Researcher: This site sets exposed aromatic and aliphatic side chains on beta strands beside an acidic loop, so a binder has to cover a greasy surface while accommodating carboxylates. The target is a beta-galactosidase C-terminal domain-containing protein from Bacilli, possibly just one domain of it. The binder is an antibody Fv, numbered sequentially along each chain.

Target: MIQIRQQEQAFSPYAEQEIVDFGEKVFALKRVNKQTNDTVYFAVNVDINAVTVNLDIHGTNLLTNKKVENTVTLAPYEFIWAKI

Starting binder: VH: QVQLQQSGAELARPGASVKLSCKASGYGFAFHFLSWVKQRTGQGLEWIGENFPALGLTYHNEKFRGKATLTADKSSSTAYVQLSSLTSEDSAVYFCARYRYRRGLDYWGQGTLVTVSA VL: DVLMTQTPLSLPVSLGDQASISCRSSQSLPSSNTFITREWYLQKPGQSPKLLIYKTSNRYSGVPDRFSGSGSGTDFTLKISRVEAEDLGVYYCFQREFGSSTFGGGTKLEIK

Predicted complex (target, then binder):
């Protein structure tokens, strides 16, 4: 987390943040750097069961560097950082 | 079982600071907001603010900005509120409560009494 | 900032009566905003508050069905169909908004 925050422009002090609705089981927010338009999503499954989330985005998972398209399945308390 | 165990009563003088703790167990502490609530004797509940430990994300009631500082230690699953520049208006019971995302403040600590007297 | 006006401040009842407690927010809620929710809490003397109702009308686990919540726009209401002794205490409405949340002033439910 800290290492990703240092490398991404969306986590600069100038980034705006907004809570995003991915349903009752997933707490999510996005941050947008107004200077560069870089956008990063954070999402975490806060339920005790696995959840599949439709992100409706195309981007890169910052923890794995793999492509993210449309949906992701999160185990309990699993989270994702995704750049678009 | 979800439990929130709060630190013991505090007696302080005006102008001092106190730091109250709330130790959580039985749930994913880092990934839930934990709220703090003030109640003066014989009065209602006031929402102070909340912290999301995984992100260090904090929201405050504007009334308490500069008065209350919310922090958390993920390794010990403990949340803190520090009250600065104490006055008699800060004498109250302080509760911590877990916010269950879109379900409310479903588990509460037992409260910590703070008494500020000269 | 949202102002929450809770009425009445005191509600004397006989056991078995129906009780109704109201809250009004100073701002109308957007009809589709899923991040702003309304809740009801009961605090008995010497105890921490307990969640009764979340998202306006959903009973929290273990809350008897004599408790019901309703509301829309600026107004929301808690009803108790038949008051029992364990229902006595102070009721608080609460509007949850990320970044800002507000309790109502409280309603003391007490025996006449």
């Amino acid at each position: 987390m800290i290492q990703i925050r240092q490398q991404e422009q969306a986590f600069s002090p100038y980034a705006e943040q907004e809570i995003v609705d991915f349903g009752e089981k997933v707490f999510a927010l996005k941050r947008v750097n107004k200077q560069t338009n870089d956008t990063v999503y954070f999402a975490v499954n806060v339920d005790i069961n696995a959840v599949t989330v439709n992100l409706d985005i195309h981007g890169t998972n910052l923890l794995t560097n793999k492509k993210v398209e449309n949906t992701v399945t999160l185990a309990p308390y699993e989270f994702i950082w995704a750049k678009i | 079982q979800v439990q929130l165990q709060q630190s013991g009563a505090e007696l302080a003088r005006p102008g001092a600071s106190v730091k109250l703790s709330c130790k959580a167990s039985g749930y994913g502490f880092a990934f839930h907001f934990l709220s703090w609530v003030k109640q003066r004797t014989g009065q209602g509940l006031e929402w102070i603010g909340e912290n999301f430990p995984a992100l260090g994300l904090t929201y405050h009631n504007e009334k308490f900005r500069g008065k209350a500082t919310l922090t958390a230690d993920k390794s010990s699953s403990t949340a803190y509120v520090q009250l600065s520049s104490l006055t008699s208006e800060d004498s109250a019971v302080y509760f911590c409560a877990r916010y269950r995302y879109r379900r409310g403040l479903d588990y509460w600590g037992q409260g910590t009494l703070v008494t500020v007297s000269a | 900032d949202v102002l929450m006006t809770q009425t009445p401040l005191s509600l004397p009842v006989s056991l078995g009566d129906q009780a109704s407690i109201s809250c009004r927010s100073s701002q109308s809620l957007p009809s589709s905003n899923t991040f702003i929710t309304r809740e009801w809490y009961l605090q008995k003397p010497g105890q921490s508050p307990k969640l009764l109702i979340y998202k306006t009308s959903n009973r929290y686990s273990g809350v008897p069905d004599r408790f019901s919540g309703s509301g829309s726009g600026t107004d929301f209401t808690l009803k108790i169909s038949r008051v029992e002794a364990e229902d006595l205490g102070v009721y608080y409405c609460f509007q949850r908004e990320f970044g800002s949340s507000t309790f109502g002033g409280g309603t003391k439910l007490e025996i006449k």

Modeller: The structures and outcomes discussed here are all model predictions, plausible but unverified by measurement. Each mutant is built on the incumbent, the best design so far, and compared with it.

Researcher: Heavy Arg102 forms a salt bridge with target Asp21 and lies against Glu24, while light Phe98 touches target Ile19 and Phe27. Is heavy Arg102Lys/light Phe98Leu bad news for binding?

Modeller: Yes, predicted binding weakens. The lysine keeps the arginine's contacts, but the leucine reaches only target Ile19. Heavy Phe31 also loses target Tyr77, and heavy Tyr101 loses Glu24. Thinner packing in this pose may be the cost.

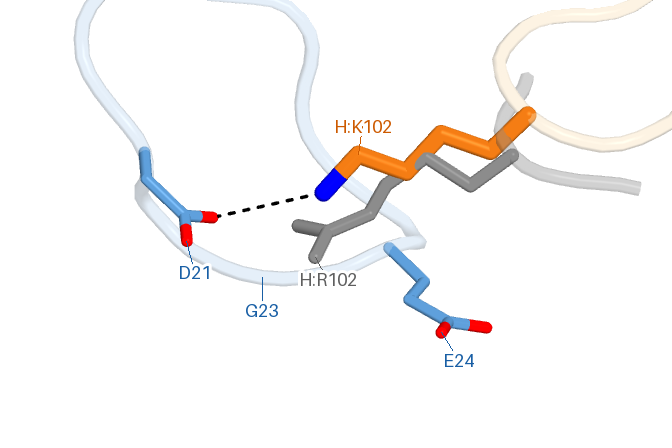
Heavy Arg102Lys near target Asp21, Gly23 and Glu24, with the old side chain gray, the new one orange and target residues blue. Throughout, dashed lines are the polar contacts of just the one model drawn; the text follows the consensus of the predictions, so the two can differ.

Researcher: Heavy Gly56 and Tyr99 have no steady target contact. What would you expect heavy Gly56Asp/Tyr99Trp to do to binding strength?

Modeller: Probably nothing. Neither new residue engages the target, and the starting design remains the incumbent.

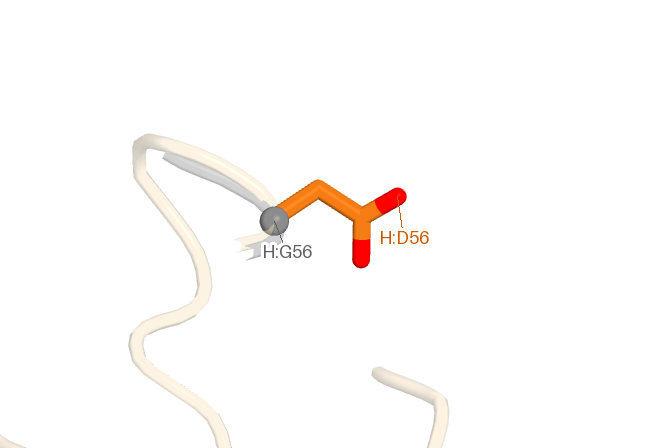
Heavy Gly56Asp, with no target residue close enough to draw.

Researcher: Heavy Leu57 grazes target Gln17 and Leu29, and heavy Arg103 pairs with target Glu24. Should heavy Leu57Asp/Arg103Lys be avoided?

Modeller: Yes, predicted binding drops. Heavy Asp57 gains a salt bridge to target Arg31, but heavy Lys103 makes no steady contact and light Phe35 loses target Val20. The new ion pair apparently fails to compensate, perhaps because a carboxylate is costly to strip of water.

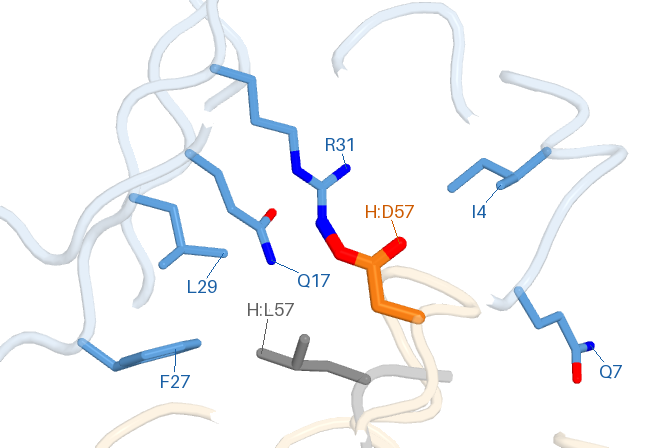
Heavy Leu57Asp near target Gln17, Leu29 and Arg31.

Researcher: Heavy His32 rests on target Tyr77, and heavy Tyr101 on target Glu24, Val26, Phe27 and Val46. Light Phe35 covers target Ile19, Val20 and Asp21; light Ser31 has no steady partner. Is binding preserved, improved or reduced by heavy His32Phe/Tyr101His with light Ser31Asn/Phe35Tyr?

Modeller: Reduced, in the model. Heavy Phe32 keeps target Tyr77, and light Asn31 stays free. Heavy His101 hydrogen-bonds to the target Gly23 backbone but gives up both valines, while light Tyr35 holds only target Ile19. Lost nonpolar coverage is a likely cause.

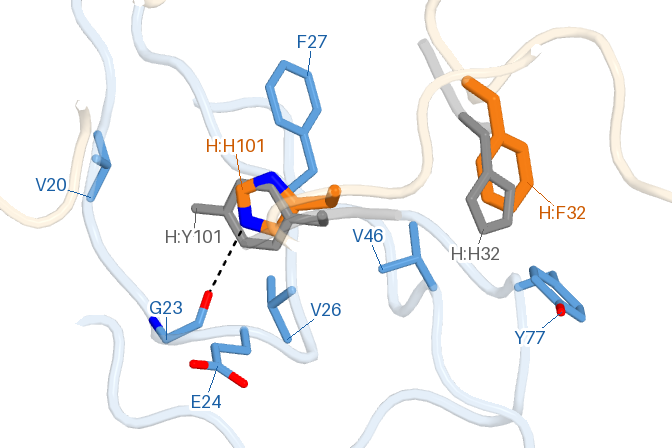
Heavy Tyr101His/His32Phe with target Gly23, Glu24, Val26, Phe27, Val46 and Tyr77.

Researcher: Heavy Phe31 sits against target Val44, Tyr77 and Phe79, and light Thr34 hydrogen-bonds to target Asp21. How's binding affected by heavy Phe31Trp/light Thr34Arg?

Modeller: Negatively, by prediction. The arginine forms a salt bridge with target Asp21, the tryptophan trades target Tyr77 for Phe42, and the pose shifts. Either bulkier residue could be disturbing the fit.

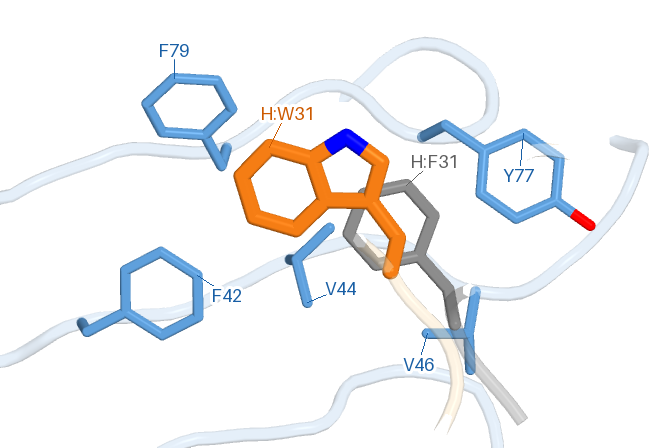
Heavy Phe31Trp among target Phe42, Val44, Tyr77 and Phe79.

Researcher: Heavy Phe31 and Tyr101 cover the target patches around Phe79 and Phe27, respectively. Is heavy Phe31Leu/Tyr101Arg a poorer binder than the incumbent?

Modeller: Yes, it is predicted to be far poorer, with no reliable placement on the target. Removing both rings plausibly strips away too much packing, though their separate shares are unknown.

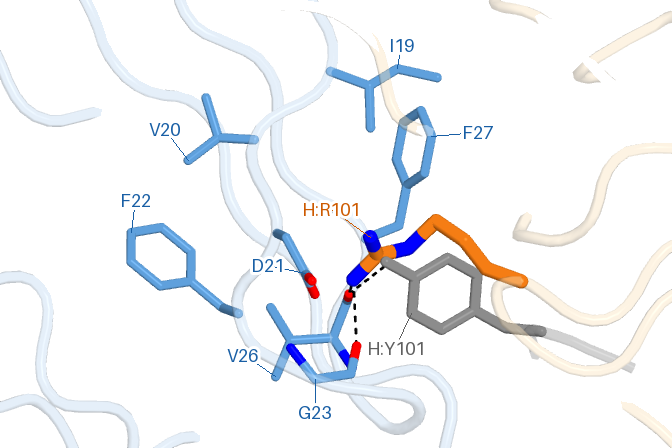
Heavy Tyr101Arg near target Asp21, Gly23, Val26 and Phe27.

Researcher: Heavy Phe52 lies against target Phe27 and Phe42, while heavy Leu57 brushes target Gln17 and Leu29. Is heavy Phe52Ile/Leu57Ser bad news?

Modeller: Yes, predicted binding falls sharply, and the binding geometry becomes uncertain. A branched isoleucine may be unable to span two target rings, and serine removes more nonpolar surface nearby.

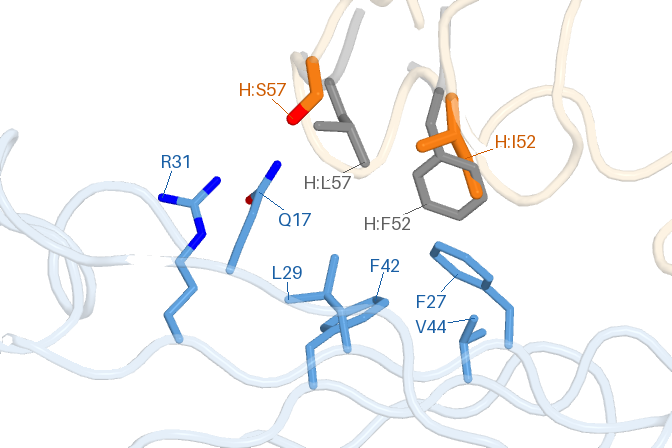
Heavy Phe52Ile/Leu57Ser laid onto the earlier design's pose, near target Gln17, Phe27, Leu29 and Phe42.

Researcher: Heavy Phe33 and light Phe98 both meet target Phe27, and the latter also meets Ile19. What do you expect from heavy Phe33Met/light Phe98Leu?

Modeller: Probably weaker binding. The methionine only skims target Phe27, and the leucine again holds just Ile19. Loosening the cover on that exposed ring from both chains is the likely penalty.

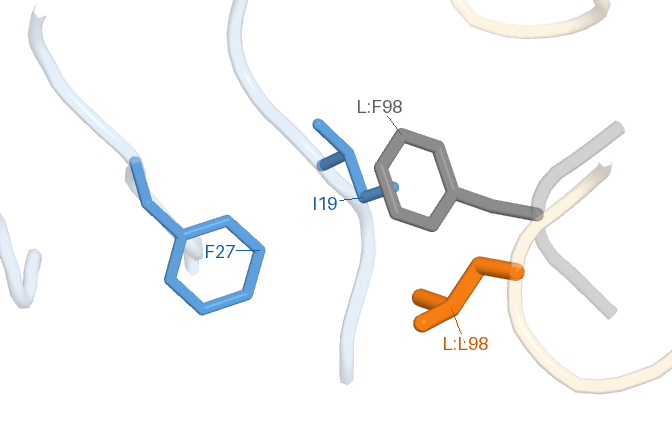
Light Phe98Leu beside target Ile19 and Phe27.

Researcher: Light Tyr60 and Ser100 make no lasting target contact. Should light Tyr60Ala/Ser100Arg be avoided?

Modeller: Not necessarily; the pair is predicted to be neutral. Both replacements also stay clear of the target, and the incumbent stands.

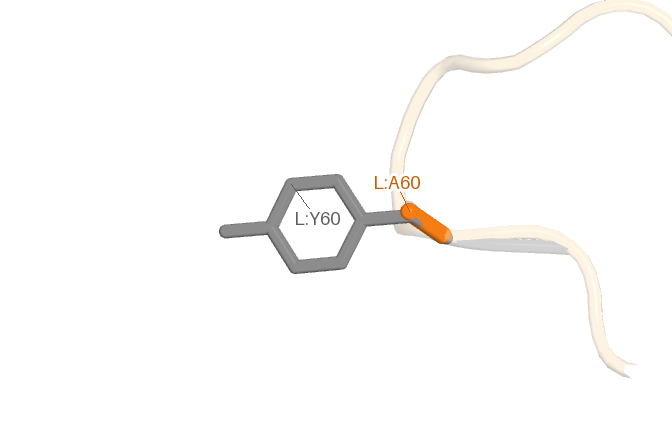
Light Tyr60Ala, with the old binder laid onto the new pose and no target residue near enough to draw.

Researcher: Heavy Tyr99 has no steady partner, and heavy Arg100 only brushes target Asp47. Does heavy Tyr99Trp/Arg100Tyr preserve, improve or reduce binding?

Modeller: It improves predicted binding, and this mutant becomes the incumbent. Heavy Trp99 stays free, but heavy Tyr100 rests on target Val46 and hydrogen-bonds to its backbone. The pose shifts: heavy His32 gains target Val46, and both it and the heavy Gly28 backbone hydrogen-bond to target Tyr77. Meanwhile heavy Arg103 loses target Glu24, heavy Tyr101 loses Val46, and light Phe98 leaves Phe27. Tyrosine's ring and hydroxyl plausibly suit this spot better than a marginal charge contact, though it never appears without the tryptophan.

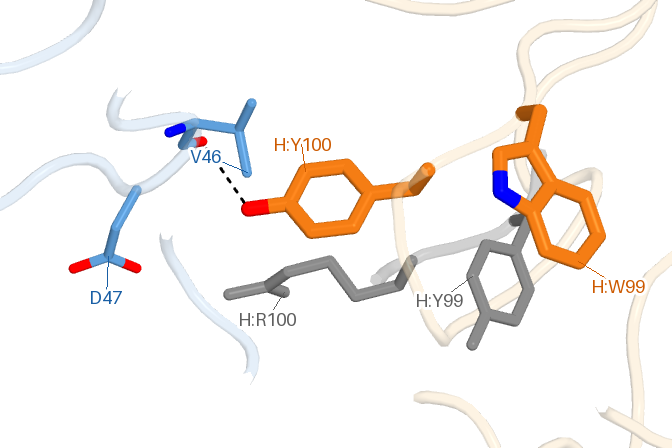
Heavy Arg100Tyr/Tyr99Trp near target Val46 and Asp47.

Researcher: Now light Phe98 touches target Gln17, Ile19 and Leu29, and light Thr34 merely grazes target Asp21. Heavy Arg102 still meets target Asp21 and Glu24, and heavy Gly56 is free. How's binding affected by heavy Gly56Asp/Arg102Lys with light Thr34Gly/Phe98Leu?

Modeller: Positively, in the model, so all four carry forward. Heavy Lys102 bridges both target Asp21 and Glu24 and hydrogen-bonds to the Gly23 backbone. Light Leu98 keeps target Ile19; heavy Asp56 and light Gly34 make no steady contact. The same lysine and leucine fared worse earlier, so context matters. The shifted pose may seat the lysine better, and light Phe98 no longer has a target Phe27 contact to lose.

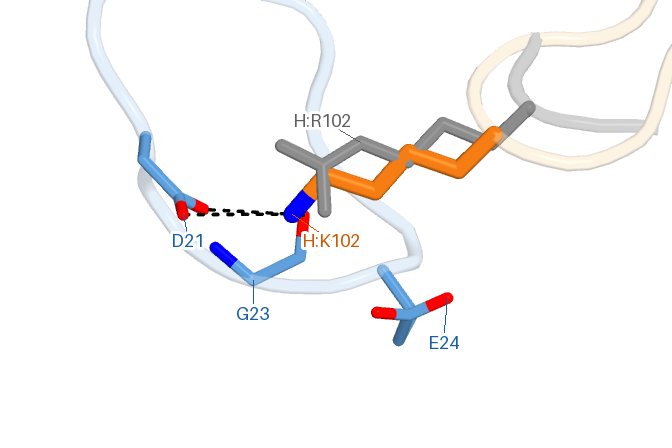
Heavy Arg102Lys with target Asp21, Gly23 and Glu24.

Researcher: Neither light Tyr60 nor light Arg96 steadily touches the target. Is light Tyr60Phe/Arg96Tyr a poorer binder than the incumbent?

Modeller: No, it is predicted to be better, and it takes over. Light Phe60 remains free and light Tyr96 just reaches target Ile19, which explains little. However, heavy Trp99 now meets target Phe27, and light Leu98 adds target Gln17 and Glu18, so the benefit may come indirectly from better-seated neighbours.

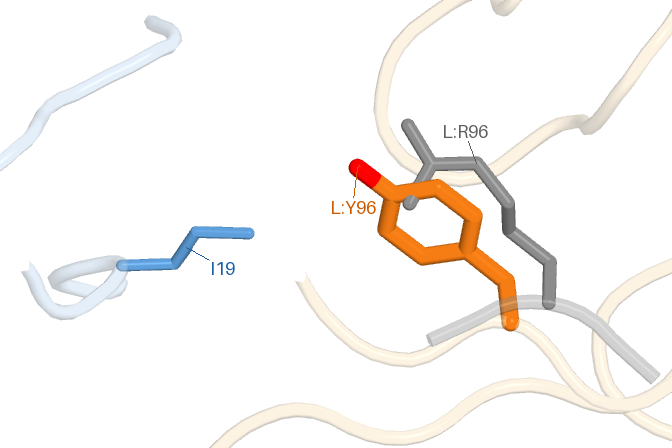
Light Arg96Tyr near target Ile19.

Researcher: Heavy Asp56 now skims target Arg5, and heavy Tyr101 covers target Ile19, Glu24, Val26 and Phe27. Is heavy Asp56Glu/Tyr101Trp bad news?

Modeller: No, it is predicted to be neither good nor bad, and the incumbent stays. The glutamate still only skims target Arg5. The tryptophan keeps most of the packing and hydrogen-bonds to the target Gly23 and Val26 backbones, while heavy Lys102 loses its bond to that glycine. Gains and losses may cancel.

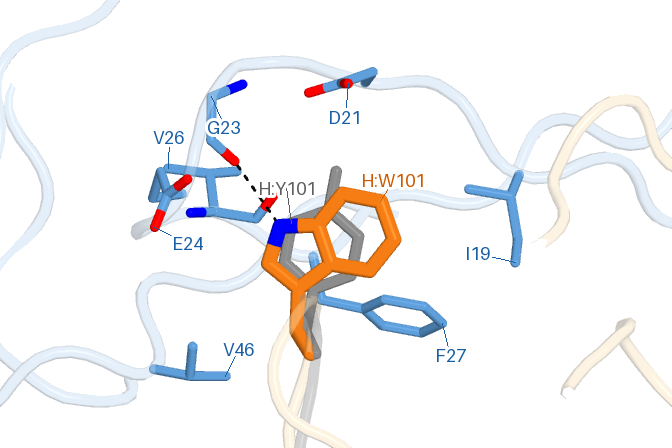
Heavy Tyr101Trp among target Ile19, Asp21, Gly23, Glu24, Val26 and Phe27.

Researcher: The heavy Gly28 backbone bonds to target Tyr77, and heavy Asp56 grazes target Arg5. Light Tyr96 brushes target Ile19, and light Leu98 lies along target Gln17, Glu18 and Ile19. What would heavy Gly28Leu/Asp56Tyr with light Tyr96Val/Leu98Ile do?

Modeller: Probably weaken binding. Heavy Leu28 leans on target Tyr77 without the hydrogen bond, and heavy Tyr56 stays marginal. Light Val96 loses touch, and light Ile98 keeps only target Ile19. The pose shifts, and heavy His32 loses target Val46 and its bond to Tyr77. New contacts elsewhere apparently fail to cover these losses.

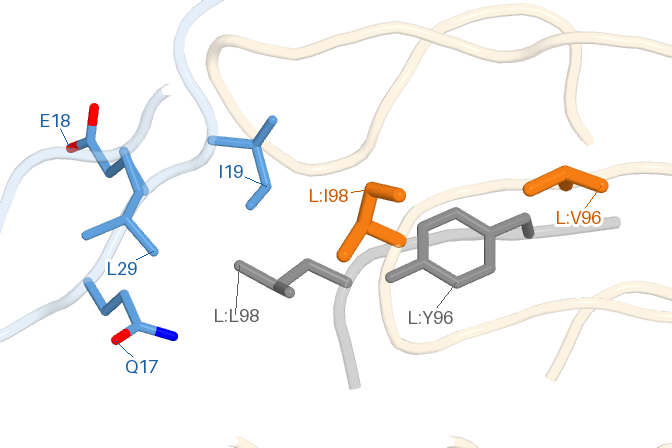
Light Leu98Ile/Tyr96Val near target Gln17, Glu18, Ile19 and Leu29.

Researcher: Heavy Leu57 packs against target Gln17, and heavy Tyr59 hydrogen-bonds to it. Heavy Gly28 bonds to target Tyr77, and heavy Tyr101 covers the target Phe27 patch. Should heavy Gly28Trp/Leu57Asn/Tyr59Leu/Tyr101His be avoided?

Modeller: Yes, predicted binding drops steeply, and no dependable pose emerges. Several separate footholds change at once, so none can be singled out.

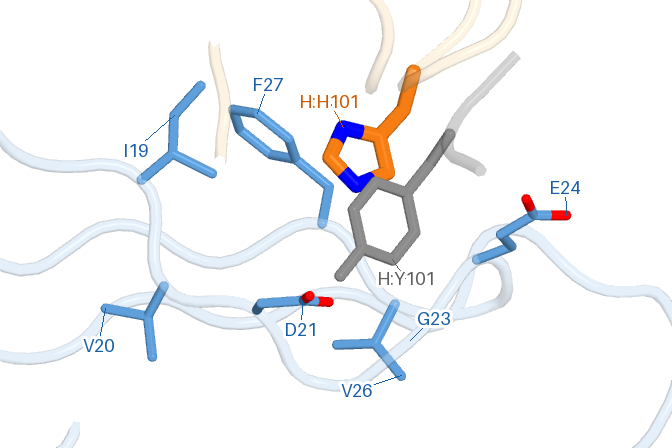
Heavy Tyr101His near target Ile19, Gly23, Glu24, Val26 and Phe27.

Researcher: Heavy Tyr27 grazes target Tyr77, next to the backbone bond from heavy Gly28. Is binding preserved, improved or reduced with heavy Tyr27Arg/Gly28Leu?

Modeller: Greatly reduced, by prediction. The arginine makes no steady contact, and leucine again replaces the bond with packing. Heavy Phe31, His32 and Trp99 lose target Tyr77, Val46 and Phe27 respectively, although heavy Arg103 regains Glu24. Glycine may allow a close approach or backbone shape that leucine prevents, and the tyrosine may support the loop.

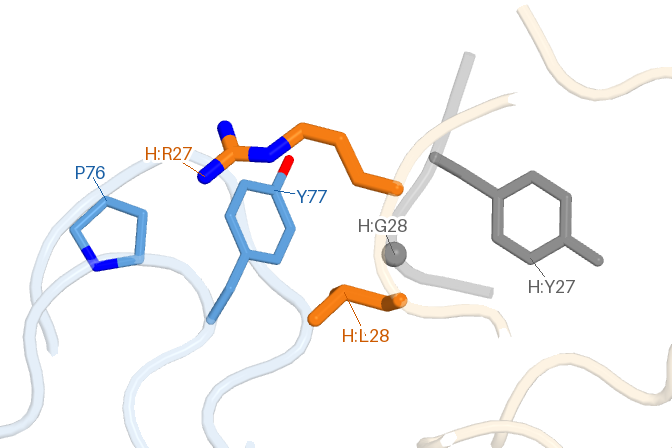
Heavy Gly28Leu/Tyr27Arg near target Pro76 and Tyr77.

Researcher: Heavy Leu55 touches target Phe42 and Trp81, and its backbone bonds to target Arg5, which heavy Asp56 skims. Heavy Gly28 and Tyr59 bond to target Tyr77 and Gln17. How's binding affected by heavy Gly28Val/Leu55Phe/Asp56Gly/Tyr59Arg?

Modeller: Very negatively, in the model. Heavy Val28 merely packs against target Tyr77, Phe55 keeps only target Phe42, Gly56 has no partner, and Arg59 scarcely reaches target Gln17. Losing these hydrogen bonds along with target Trp81 probably outweighs any added bulk.

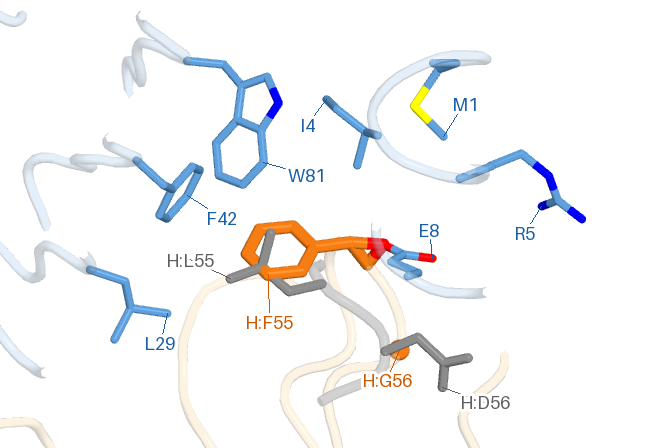
Heavy Leu55Phe/Asp56Gly near target Arg5, Leu29, Phe42 and Trp81.

Researcher: Heavy Tyr101 spans target Ile19, Glu24, Val26 and Phe27, while light Thr56 has no steady partner. Is heavy Tyr101His/light Thr56Ile a poorer binder than the incumbent?

Modeller: Yes, it is predicted to be poorer. The isoleucine stays free. The histidine bonds to the target Gly23 and Val26 backbones but loses packing on Ile19 and Val26. Heavy Lys102 loses its bonds to target Gly23 and Glu24, and heavy Trp99 leaves target Phe27. Tryptophan makes the same backbone bonds without a net penalty, which suggests that ring size matters here.

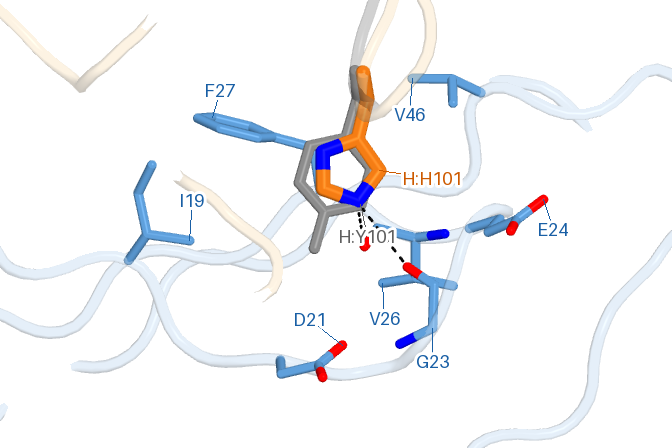
Heavy Tyr101His with target Ile19, Gly23, Glu24, Val26 and Phe27.

Researcher: Which design is best overall?

Modeller: The one carrying heavy Gly56Asp/Tyr99Trp/Arg100Tyr/Arg102Lys and light Thr34Gly/Tyr60Phe/Arg96Tyr/Phe98Leu. It is predicted to bind far better than the start, with a confidently modelled interface.

Final binder: VH: QVQLQQSGAELARPGASVKLSCKASGYGFAFHFLSWVKQRTGQGLEWIGENFPALDLTYHNEKFRGKATLTADKSSSTAYVQLSSLTSEDSAVYFCARWYYKRGLDYWGQGTLVTVSA VL: DVLMTQTPLSLPVSLGDQASISCRSSQSLPSSNGFITREWYLQKPGQSPKLLIYKTSNRFSGVPDRFSGSGSGTDFTLKISRVEAEDLGVYYCFQYELGSSTFGGGTKLEIK

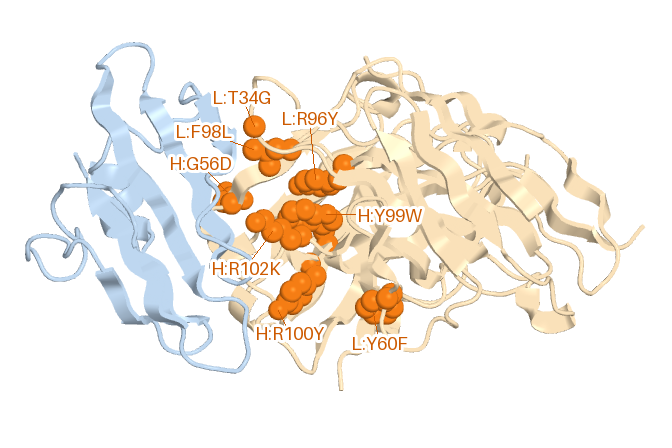
The whole final complex, with the target pale blue, the binder pale orange and side chains that differ from the start as orange spheres.

Researcher: What does this target want from a binder?

Modeller: The predictions favor broad aromatic coverage, with the caveat that every substitution comes in company. Heavy Phe33, Phe52, Trp99 and Tyr101 surround target Phe27, and heavy position 101 also accepts tryptophan. Heavy Phe31 covers target Phe42, Val44, Tyr77 and Phe79, and heavy Tyr100 takes target Val46. Heavy Leu55 suits target Trp81, while light Phe35 and Leu98 cover target Ile19.

Around that core, they favor well-placed polar partners: heavy Lys102 between target Asp21 and Glu24, light Lys55 at target Glu24, heavy Tyr59 at target Gln17, and heavy His32 and the Gly28 backbone at target Tyr77. They disfavor replacing heavy Gly28 with anything bulky, shrinking the central rings, or giving up packing for an extra hydrogen bond or salt bridge.